A lone tryptophan stands out in the site studied here, a largely helical surface otherwise rich in aspartates, arginines and small hydrophobic side chains. The target is the Tetracyclin repressor-like C-terminal domain-containing protein from Aeromicrobium, and the binder is a nanobody. Every structure and binding change below is a computer model's forecast, and none comes from experiment.

Target sequence: MIDTAWDRLLDMIDHYADNPDRPVTVELEHTLAGLCVEAAREGSIDRELHMLATARWLSGLVAAHRVIRAMHPEVSPDDDLAVLRVIVTRWLHPARPGR

Starting nanobody: QVQLQESGGGLVQAGGSLRLSCAASERLYKFLILGWFRQGPGKEREFAAAILRLDGTTYYADSVKGRFTISRDNDKNTVYLQMNSLKPDDTAVYYCAASTYDDTDLIDEPEGYNYWGQGTQVTVSS

This is the structural model for those sequences.
């Protein structure tokens, strides 16, 4: 199966969150913004979101995740990555019919 | 690229048990919902069970509640369906399914899941 832009976005976020030596830069923000635009075209992201601002705050969540990991090394990394995915999903994913 | 592969199907007598396994090619934390669906002869694919990644909450179709148990082993990247007290009506192809969305309103609907295995046949004889 070819990965969707949504799945590529989530994998990019995980990669930077799980690899603290990778710098969180404006280049990452632009890459995330591009993936957000693509995911919105696929219907995976709320089209009413401002994509550049969303990308800035996604980069901030990556940085915050690293802070959380440093403060709580006893928590499984996979558990914290799952929480990060839930946060991103509940923020970005559009409302569904019938809710 | 995500791949899901079911195993453990086969022929079993009514009243028997089987354990299905679904191996994922990715670490399971990436799937916020993991589930099992089934498709009996001449029927539409129907929900059997699901488990949420975050808190482990489980959901079951009424037809399997009390007899089937979904579980996961994160270290092995595997989700399981323990099927007890099997009936001929449980005869179906069983599909592992996963969602990278948090679509709990669609927990029992196929459109809530964006990854699917190829299926494993379970046949329950009288």
């Amino acid at each position: 199966m070819i990965d969707t832009a949504w799945d590529r976005l989530l994998d990019m976020i995980d990669h930077y969150a799980d690899n603290p030596d990778r710098p969180v830069t404006v280049e990452l923000e632009h890459t995330l913004a591009g993936l957000c635009v693509e995911a919105a075209r696929e219907g995976s992201i709320d089209r009413e979101l401002h994509m550049l601002a969303t990308a800035r705050w996604l980069s901030g969540l990556v940085a915050a995740h690293r802070v959380i990991r440093a403060m709580h090394p006893e928590v499984s990394p996979d558990d914290d990555l799952a929480v990060l995915r839930v946060i991103v999903t509940r923020w970005l994913h559009p409302a569904r019919p019938g809710r | 690229q995500v791949q899901l592969q079911e195993s453990g199907g086969g022929l079993v007598q009514a009243g028997g048990s089987l354990r299905l396994s679904c191996a994922a090619s990715e670490r399971l934390y990436k799937f916020l919902i993991l589930g099992w669906f089934r498709q009996g002869p001449g029927k539409e694919r129907e929900f059997a069970a699901a488990i949420l990644r975050l808190d482990g909450t489980t959901y079951y179709a009424d037809s399997v509640k009390g007899r089937f148990t979904i579980s996961r082993d994160n270290d092995k990247n595997t989700v399981y369906l323990q099927m007890n007290s099997l009936k001929p009506d449980d005869t179906a192809v069983y599909y592992c399914a996963a969602s990278t969305y948090d679509d709990t309103d669609l927990i029992d609907e196929p459109e809530g899941y964006n990854y699917w295995g190829q299926g494993t046949q379970v046949t329950v004889s009288s």

Numbering runs sequentially along each chain, without an antibody scheme. The tryptophan is the target's Trp6, which the nanobody meets with CDR3, a loop that also reaches Arg90, His93, Arg96 and Arg99. CDR1 lies across the target's Asp11, Asp14 and the helix carrying Asp78 to Val86, and CDR2 meets that same helix. Each candidate makes changes to the nanobody and is compared with the reference, the best design up to that point.

## Candidate 1: Y29A and D103Y

With Y29A in CDR1 and D103Y in CDR3, predicted binding is far weaker, and no reliable pose emerges. In the reference, the binder's Tyr29 hydrogen-bonds to the target's Asp14 and rests against Asp78, Leu81, Ala82 and Arg85, while its Asp103 only grazes Arg96. Alanine has neither ring nor hydroxyl, so it is the likelier cause, though the changes are not tested apart.

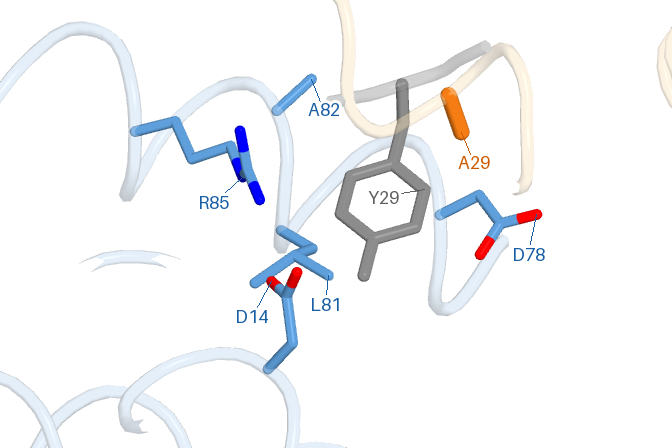
Y29A beside the target's Asp14, Asp78, Leu81, Ala82 and Arg85, with the old side chain gray, the new one orange and target residues blue. Here and below, any dashes link polar atoms that lie close in one sampled model; the text goes by what most predictions agree on, which may be fewer bonds.

## Candidate 2: R27N and N114R

R27N in CDR1 together with N114R in CDR3 gives a poorer predicted binder, whose placement is uncertain. Neutral asparagine cannot keep the salt bridge from the binder's Arg27 to the target's Asp78. The binder's Asn114 only brushes Met1 and Asp7, and nothing shows whether an arginine there finds a partner.

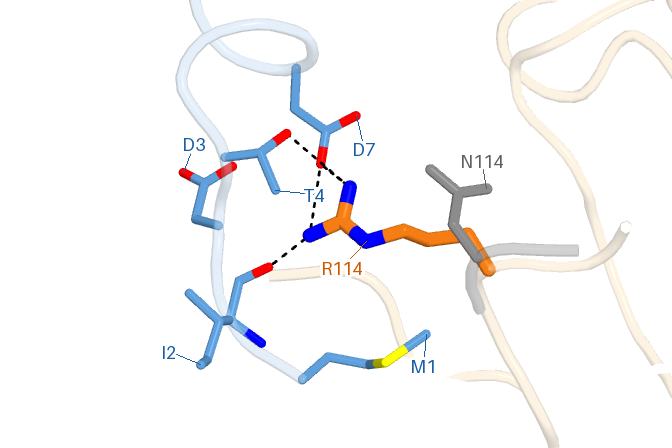
N114R near the target's Met1, Thr4 and Asp7.

## Candidate 3: D103E and D105G

The CDR3 changes D103E and D105G leave predicted affinity about level. The longer Glu103 hydrogen-bonds to the target's His93, where the aspartate merely skimmed Arg96, and Gly105 gives up the contact with Arg99. Gain and loss may cancel, or both may be minor. Neither change is kept.

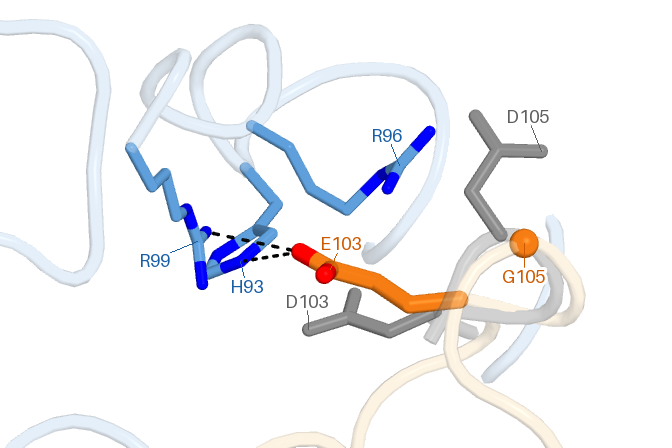
D103E and D105G with the target's His93, Arg96 and Arg99.

## Candidate 4: L54V and L106W

L54V in CDR2 and L106W in CDR3 are together predicted to stabilize the complex. The binder's Leu54 lay against the target's Val83 and Val86, whereas valine just reaches Val86. Trp106 keeps the leucine's contact with Arg96 and adds Arg99. A broad indole suits arginine side chains, which may explain the gain, but the credit stays with the pair. This candidate becomes the reference.

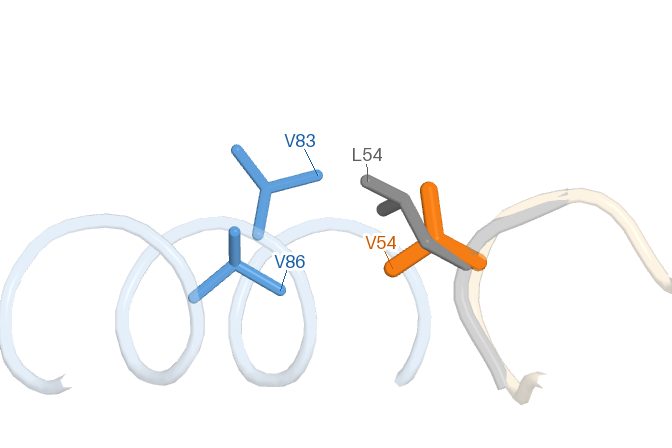
L54V opposite the target's Val83 and Val86.

## Candidate 5: R27P and K30A

Predicted affinity is much lower with R27P and K30A, both in CDR1, and the model cannot place the binder with confidence. Arg27 paired with the target's Asp78. Lys30 paired with Asp11 and, despite the shared positive charge, lay against Arg85 with a backbone hydrogen bond. Removing both charges plausibly costs the loop its hold on this acidic surface, and proline may also distort it.

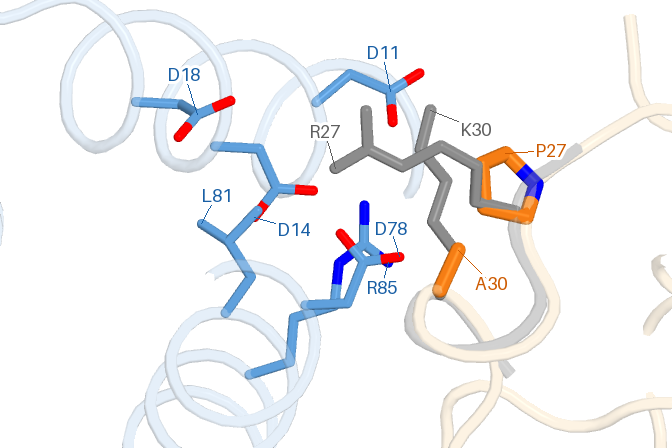
R27P and K30A, laid onto the earlier design's pose, with the target's Asp11, Asp78 and Arg85.

## Candidate 6: L32Y and D108V

Combining L32Y in CDR1 with D108V in CDR3 is predicted to diminish binding sharply, leaving no trustworthy pose. The binder's Leu32 fits against the target's Arg85 and Val86, where tyrosine may be too bulky. Valine also removes the salt bridge that Asp108 makes to the target's Arg99 in the reference. Either could be responsible.

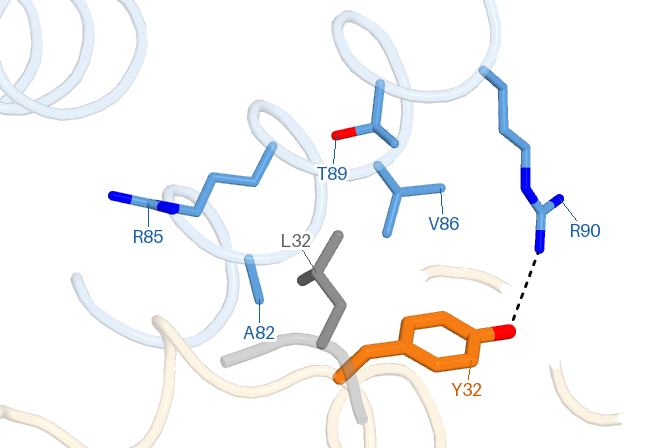
L32Y beside the target's Ala82, Arg85, Val86 and Thr89.

## Candidate 7: D102F and D103E

D102F and D103E in CDR3 make little difference to predicted binding. Phe102 trades a salt bridge to the target's Arg90 for contact along Val86, Thr89 and Arg90. Glu103 only grazes Arg96, with which Asp103 forms a salt bridge in this reference. Added packing may offset the lost charge pairs, although contacts shift elsewhere too. The reference stays.

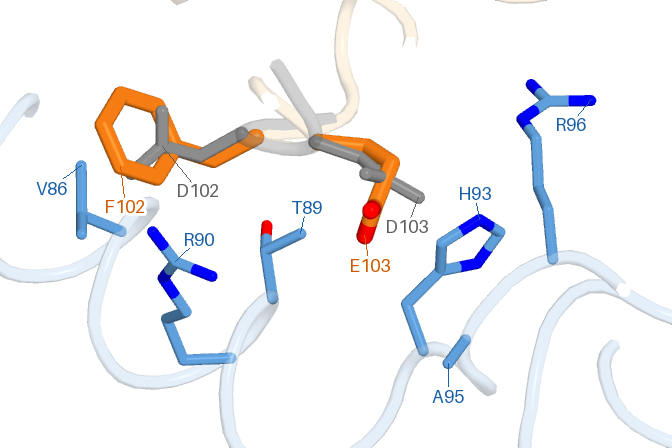
D102F and D103E with the target's Val86, Thr89, Arg90 and Arg96.

## Candidate 8: I33T and R53Y

I33T in CDR1 and R53Y in CDR2 yield a better predicted binder. Tyr53 replaces the arginine's salt bridge to the target's Asp79 with a hydrogen bond and still lies against Ala82, so a ring tipped with a hydroxyl seems to suit this mixed surface. The binder's Leu32 also gains contact with Ala82, and its Thr100 with Leu10. Position 33 has no lasting target contact either way, but could act through loop shape. Both changes are carried forward.

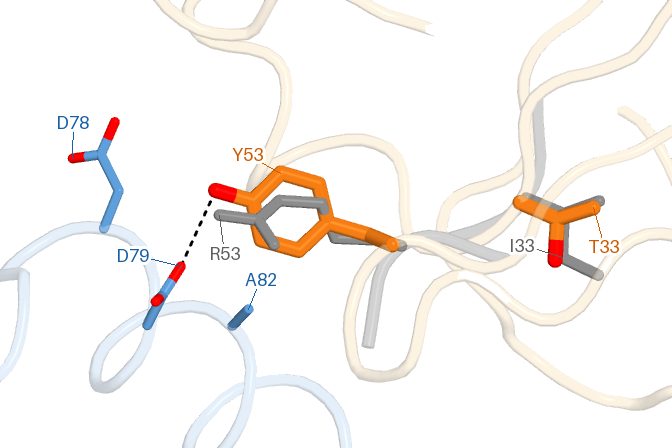
R53Y and I33T, shown with the target's Asp78, Asp79 and Ala82.

## Candidate 9: Y29F and L52G

Y29F in CDR1 paired with L52G in CDR2 makes predicted binding much weaker, with no dependable pose. Phenylalanine retains the ring but lacks the hydroxyl that bonds to the target's Asp14. The binder's Leu52 makes no steady target contact, yet glycine there could loosen CDR2, so the hydroxyl is only one suspect.

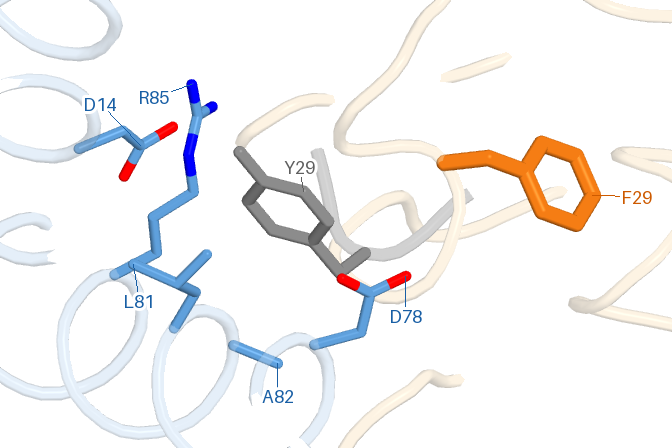
Y29F, laid onto the earlier design's pose, among the target's Asp14, Asp78, Leu81, Ala82 and Arg85.

## Candidate 10: Y53I and Y115F

Predicted affinity is lower for Y53I in CDR2 with Y115F in CDR3. Ile53 loses hold of the target's Asp79 and Ala82. Phe115 stays against Met1 but cannot hydrogen-bond to Asp7, and the binder's Tyr29 loses its bond to Asp14 as well. The pattern suggests that hydroxyls facing these aspartates are useful.

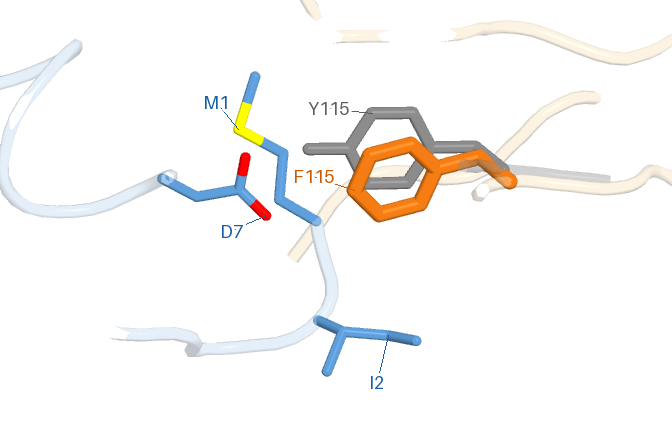
Y115F next to the target's Met1, Ile2 and Asp7.

## Candidate 11: D55G and Y101L

D55G in CDR2 and Y101L in CDR3 are predicted to boost binding. Leu101 keeps the tyrosine's contacts with the target's Thr89 and His93 but gives up Trp6, including a hydrogen bond. Position 55 stays clear of the target, while the neighboring Val54 now settles against Val83 and Val86, and the backbone of Asp105 bonds to Arg99. Glycine may let CDR2 seat more closely, or leucine may fit more easily. Both changes enter the reference.

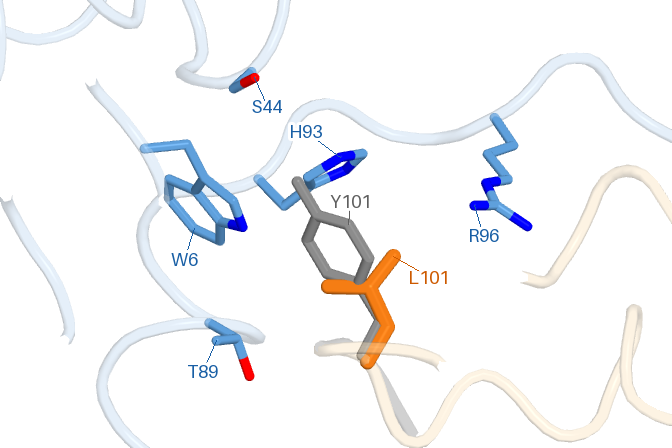
Y101L with the target's Trp6, Thr89 and His93.

## Candidate 12: Y29F and T100Q

The candidate carrying Y29F in CDR1 and T100Q in CDR3 is a far poorer predicted binder, and its pose is unresolved. The hydroxyl facing the target's Asp14 is again missing. In the reference, the binder's Thr100 hydrogen-bonds to Trp6 and touches Leu10, a spot where glutamine may be too long.

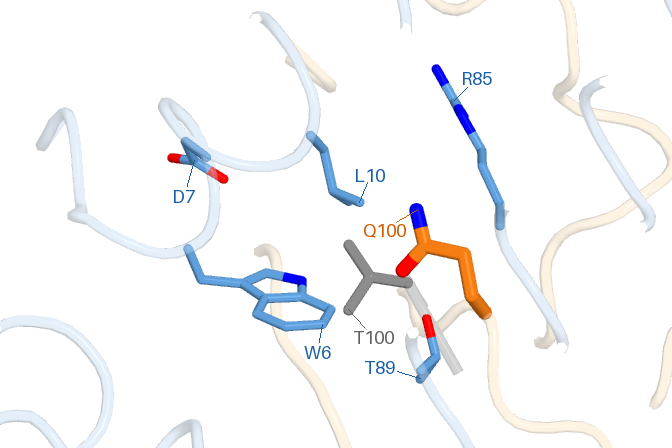
T100Q near the target's Trp6, Asp7 and Leu10.

## Candidate 13: Y29F and E111W

Y29F in CDR1, now with E111W in CDR3, is predicted to destabilize the complex greatly, again without a credible pose. The binder's Glu111 only brushes the target's Arg96, though tryptophan could disturb the loop. Similar results with different accompanying changes make the lost bond from Tyr29 to the target's Asp14 the simplest shared explanation.

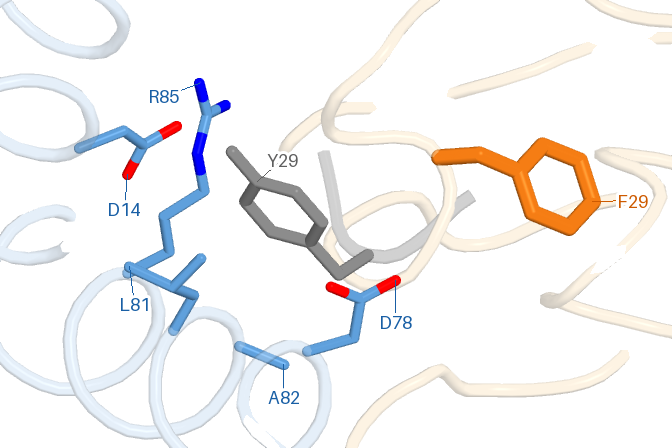
Y29F, overlaid on the earlier design's pose, with the target's Asp14, Asp78, Leu81, Ala82 and Arg85.

## Candidate 14: Y29L and D108G

With Y29L in CDR1 and D108G in CDR3, predicted affinity is far lower and the binder's position is in doubt. Leucine is hydrophobic but offers neither a flat ring nor a hydrogen bond for the target's Asp14. Glycine removes the salt bridge to the target's Arg99, so both losses may count.

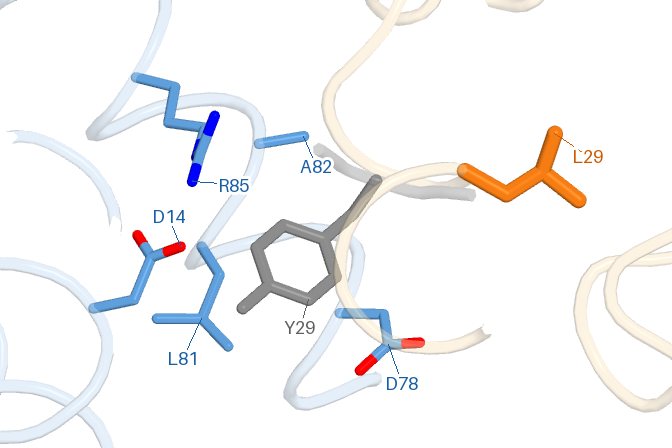
Y29L, laid onto the earlier design's pose, beside the target's Asp14, Asp78, Leu81, Ala82 and Arg85.

## Candidate 15: Y53N and T100S

Y53N in CDR2 and T100S in CDR3 lead to much weaker predicted binding. The short Asn53 loses the bond to the target's Asp79 and hardly reaches Ala82. Ser100 retains a hydroxyl but leaves Trp6 and Leu10, only skimming Thr89. Polarity alone seems insufficient, with tyrosine's reach and threonine's methyl group probably helping to position their hydroxyls.

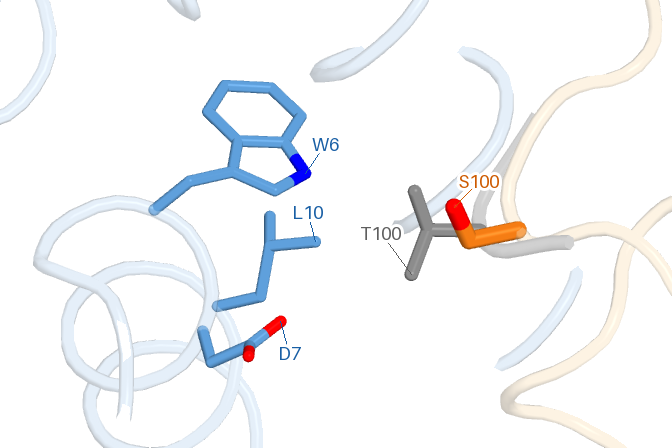
T100S with the target's Trp6, Asp7 and Leu10.

## Candidate 16: R27K and L101R

R27K in CDR1 plus L101R in CDR3 is predicted to diminish binding heavily. In this reference, the binder's Arg27 bridges the target's Asp18 and Asp78, whereas lysine holds only Asp78. Arg101 leaves Thr89 and, while still touching His93, brings its charge close to the target's Arg96, where repulsion is likely. The binder's Lys30 also loses its bonds to Asp11 and Arg85.

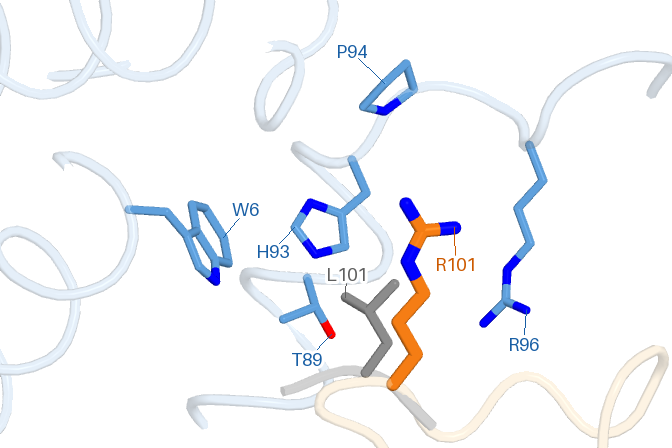
L101R among the target's Trp6, Thr89, His93 and Arg96.

## Candidate 17: V54L and L101A

V54L in CDR2 with L101A in CDR3 makes a much poorer predicted binder. Leu54 keeps the target's Ala82 and Val83 but exchanges Val86 for Asp79. Ala101 scarcely reaches Thr89 and His93, and the binder's Thr100 loses Leu10. Earlier references carried Leu54, so the smaller side chain at 101 seems the likelier cause, though it is not isolated.

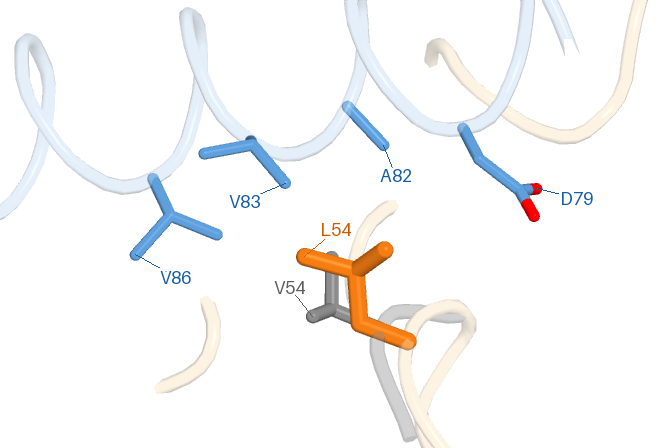
V54L facing the target's Asp79, Ala82, Val83 and Val86.

## Candidate 18: L32S and Y53I

Predicted binding is far weaker with L32S in CDR1 and Y53I in CDR2. Neither new residue keeps steady contact with the target, whereas Leu32 covered Ala82, Arg85 and Val86, and Tyr53 met Asp79 and Ala82. The binder's Thr100 finds other hydrogen bonds, but these apparently cannot make up for uncovering this helix.

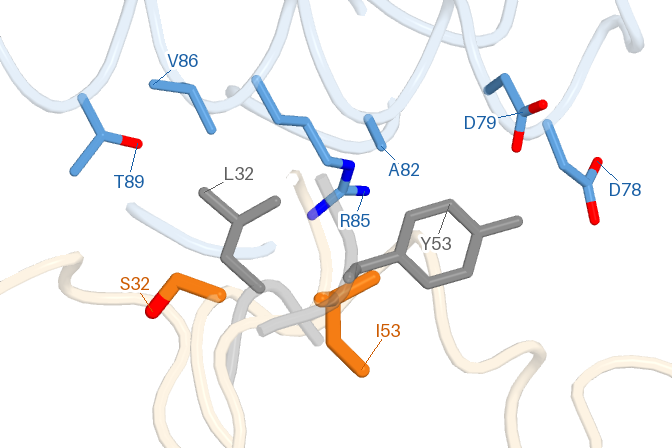
L32S and Y53I with the target's Asp79, Ala82, Arg85 and Val86.

## Candidate 19: Y29R and L32I

The CDR1 changes Y29R and L32I are predicted to destabilize the complex severely. Arg29 forms salt bridges to the target's Asp18 and Asp78 but abandons Asp14, Ala82 and Arg85, and the binder's Arg27 loses Asp18. Ile32 moves off Ala82 and Arg85 to lie against Val86 and Thr89. The new charge pairs seem to compete for Arg27's partners while the packing along the helix suffers.

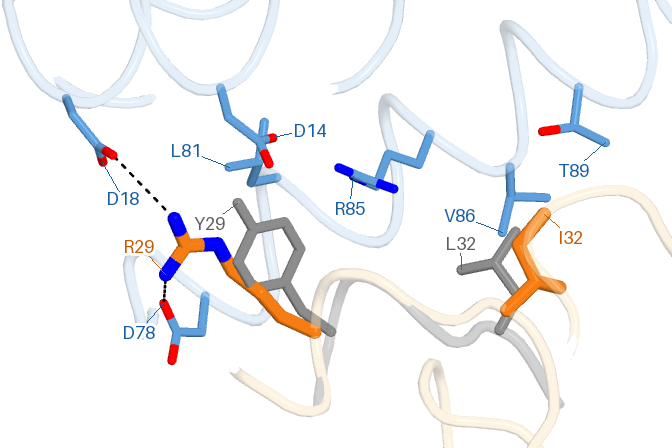
Y29R and L32I with the target's Asp14, Asp18, Asp78, Arg85 and Val86.

## The resulting design

Candidate 11 is the best overall. It carries I33T, R53Y, L54V, D55G, Y101L and L106W, its modelled interface is confident, and its predicted affinity is far higher than that of the starting nanobody.

Final sequence: QVQLQESGGGLVQAGGSLRLSCAASERLYKFLTLGWFRQGPGKEREFAAAILYVGGTTYYADSVKGRFTISRDNDKNTVYLQMNSLKPDDTAVYYCAASTLDDTDWIDEPEGYNYWGQGTQVTVSS

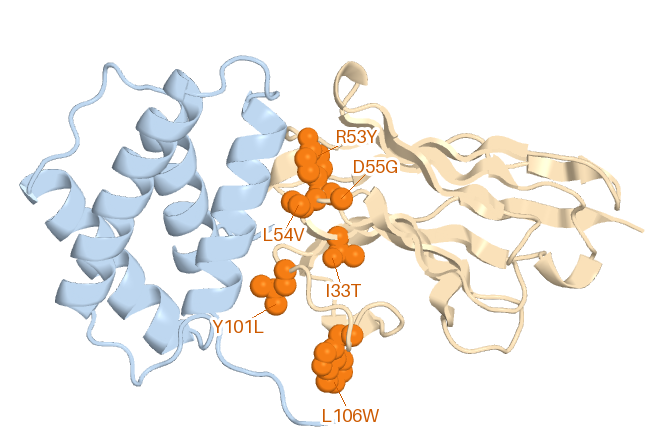
The whole final complex, with the target pale blue, the binder pale orange and side chains that differ from the start as orange spheres.

## What this target wants

Because changes come in pairs, these preferences are inferences. The predictions most consistently favor tyrosine at binder position 29, with its hydroxyl on the target's Asp14 and its ring against the helix around Leu81. Beside it they favor Arg27 for the target's Asp18 and Asp78, and Lys30 for Asp11. Along that helix, the binder's Leu32 and Val54 supply medium-sized hydrophobic side chains for Ala82, Val83 and Val86, while Tyr53 reaches Asp79 with a hydroxyl.

In CDR3, the predictions favor Thr100 at the target's Trp6 and Leu10, Leu101 at Thr89 and His93, and Tyr115 at Met1 and Asp7. The target's Arg96 and Arg99 suit the broad ring of Trp106, with acidic Asp108 and Glu109 pairing with Arg99. Binder positions 102, 103 and 105 appear more tolerant.

The predictions argue against replacing Tyr29, even with phenylalanine, and against stripping positive charge from CDR1 or negative charge from position 108. They also disfavor changing the size or branching of residues 32 and 100, shortening residue 53, and giving position 101 either a tiny side chain or a positive charge beside the target's Arg96.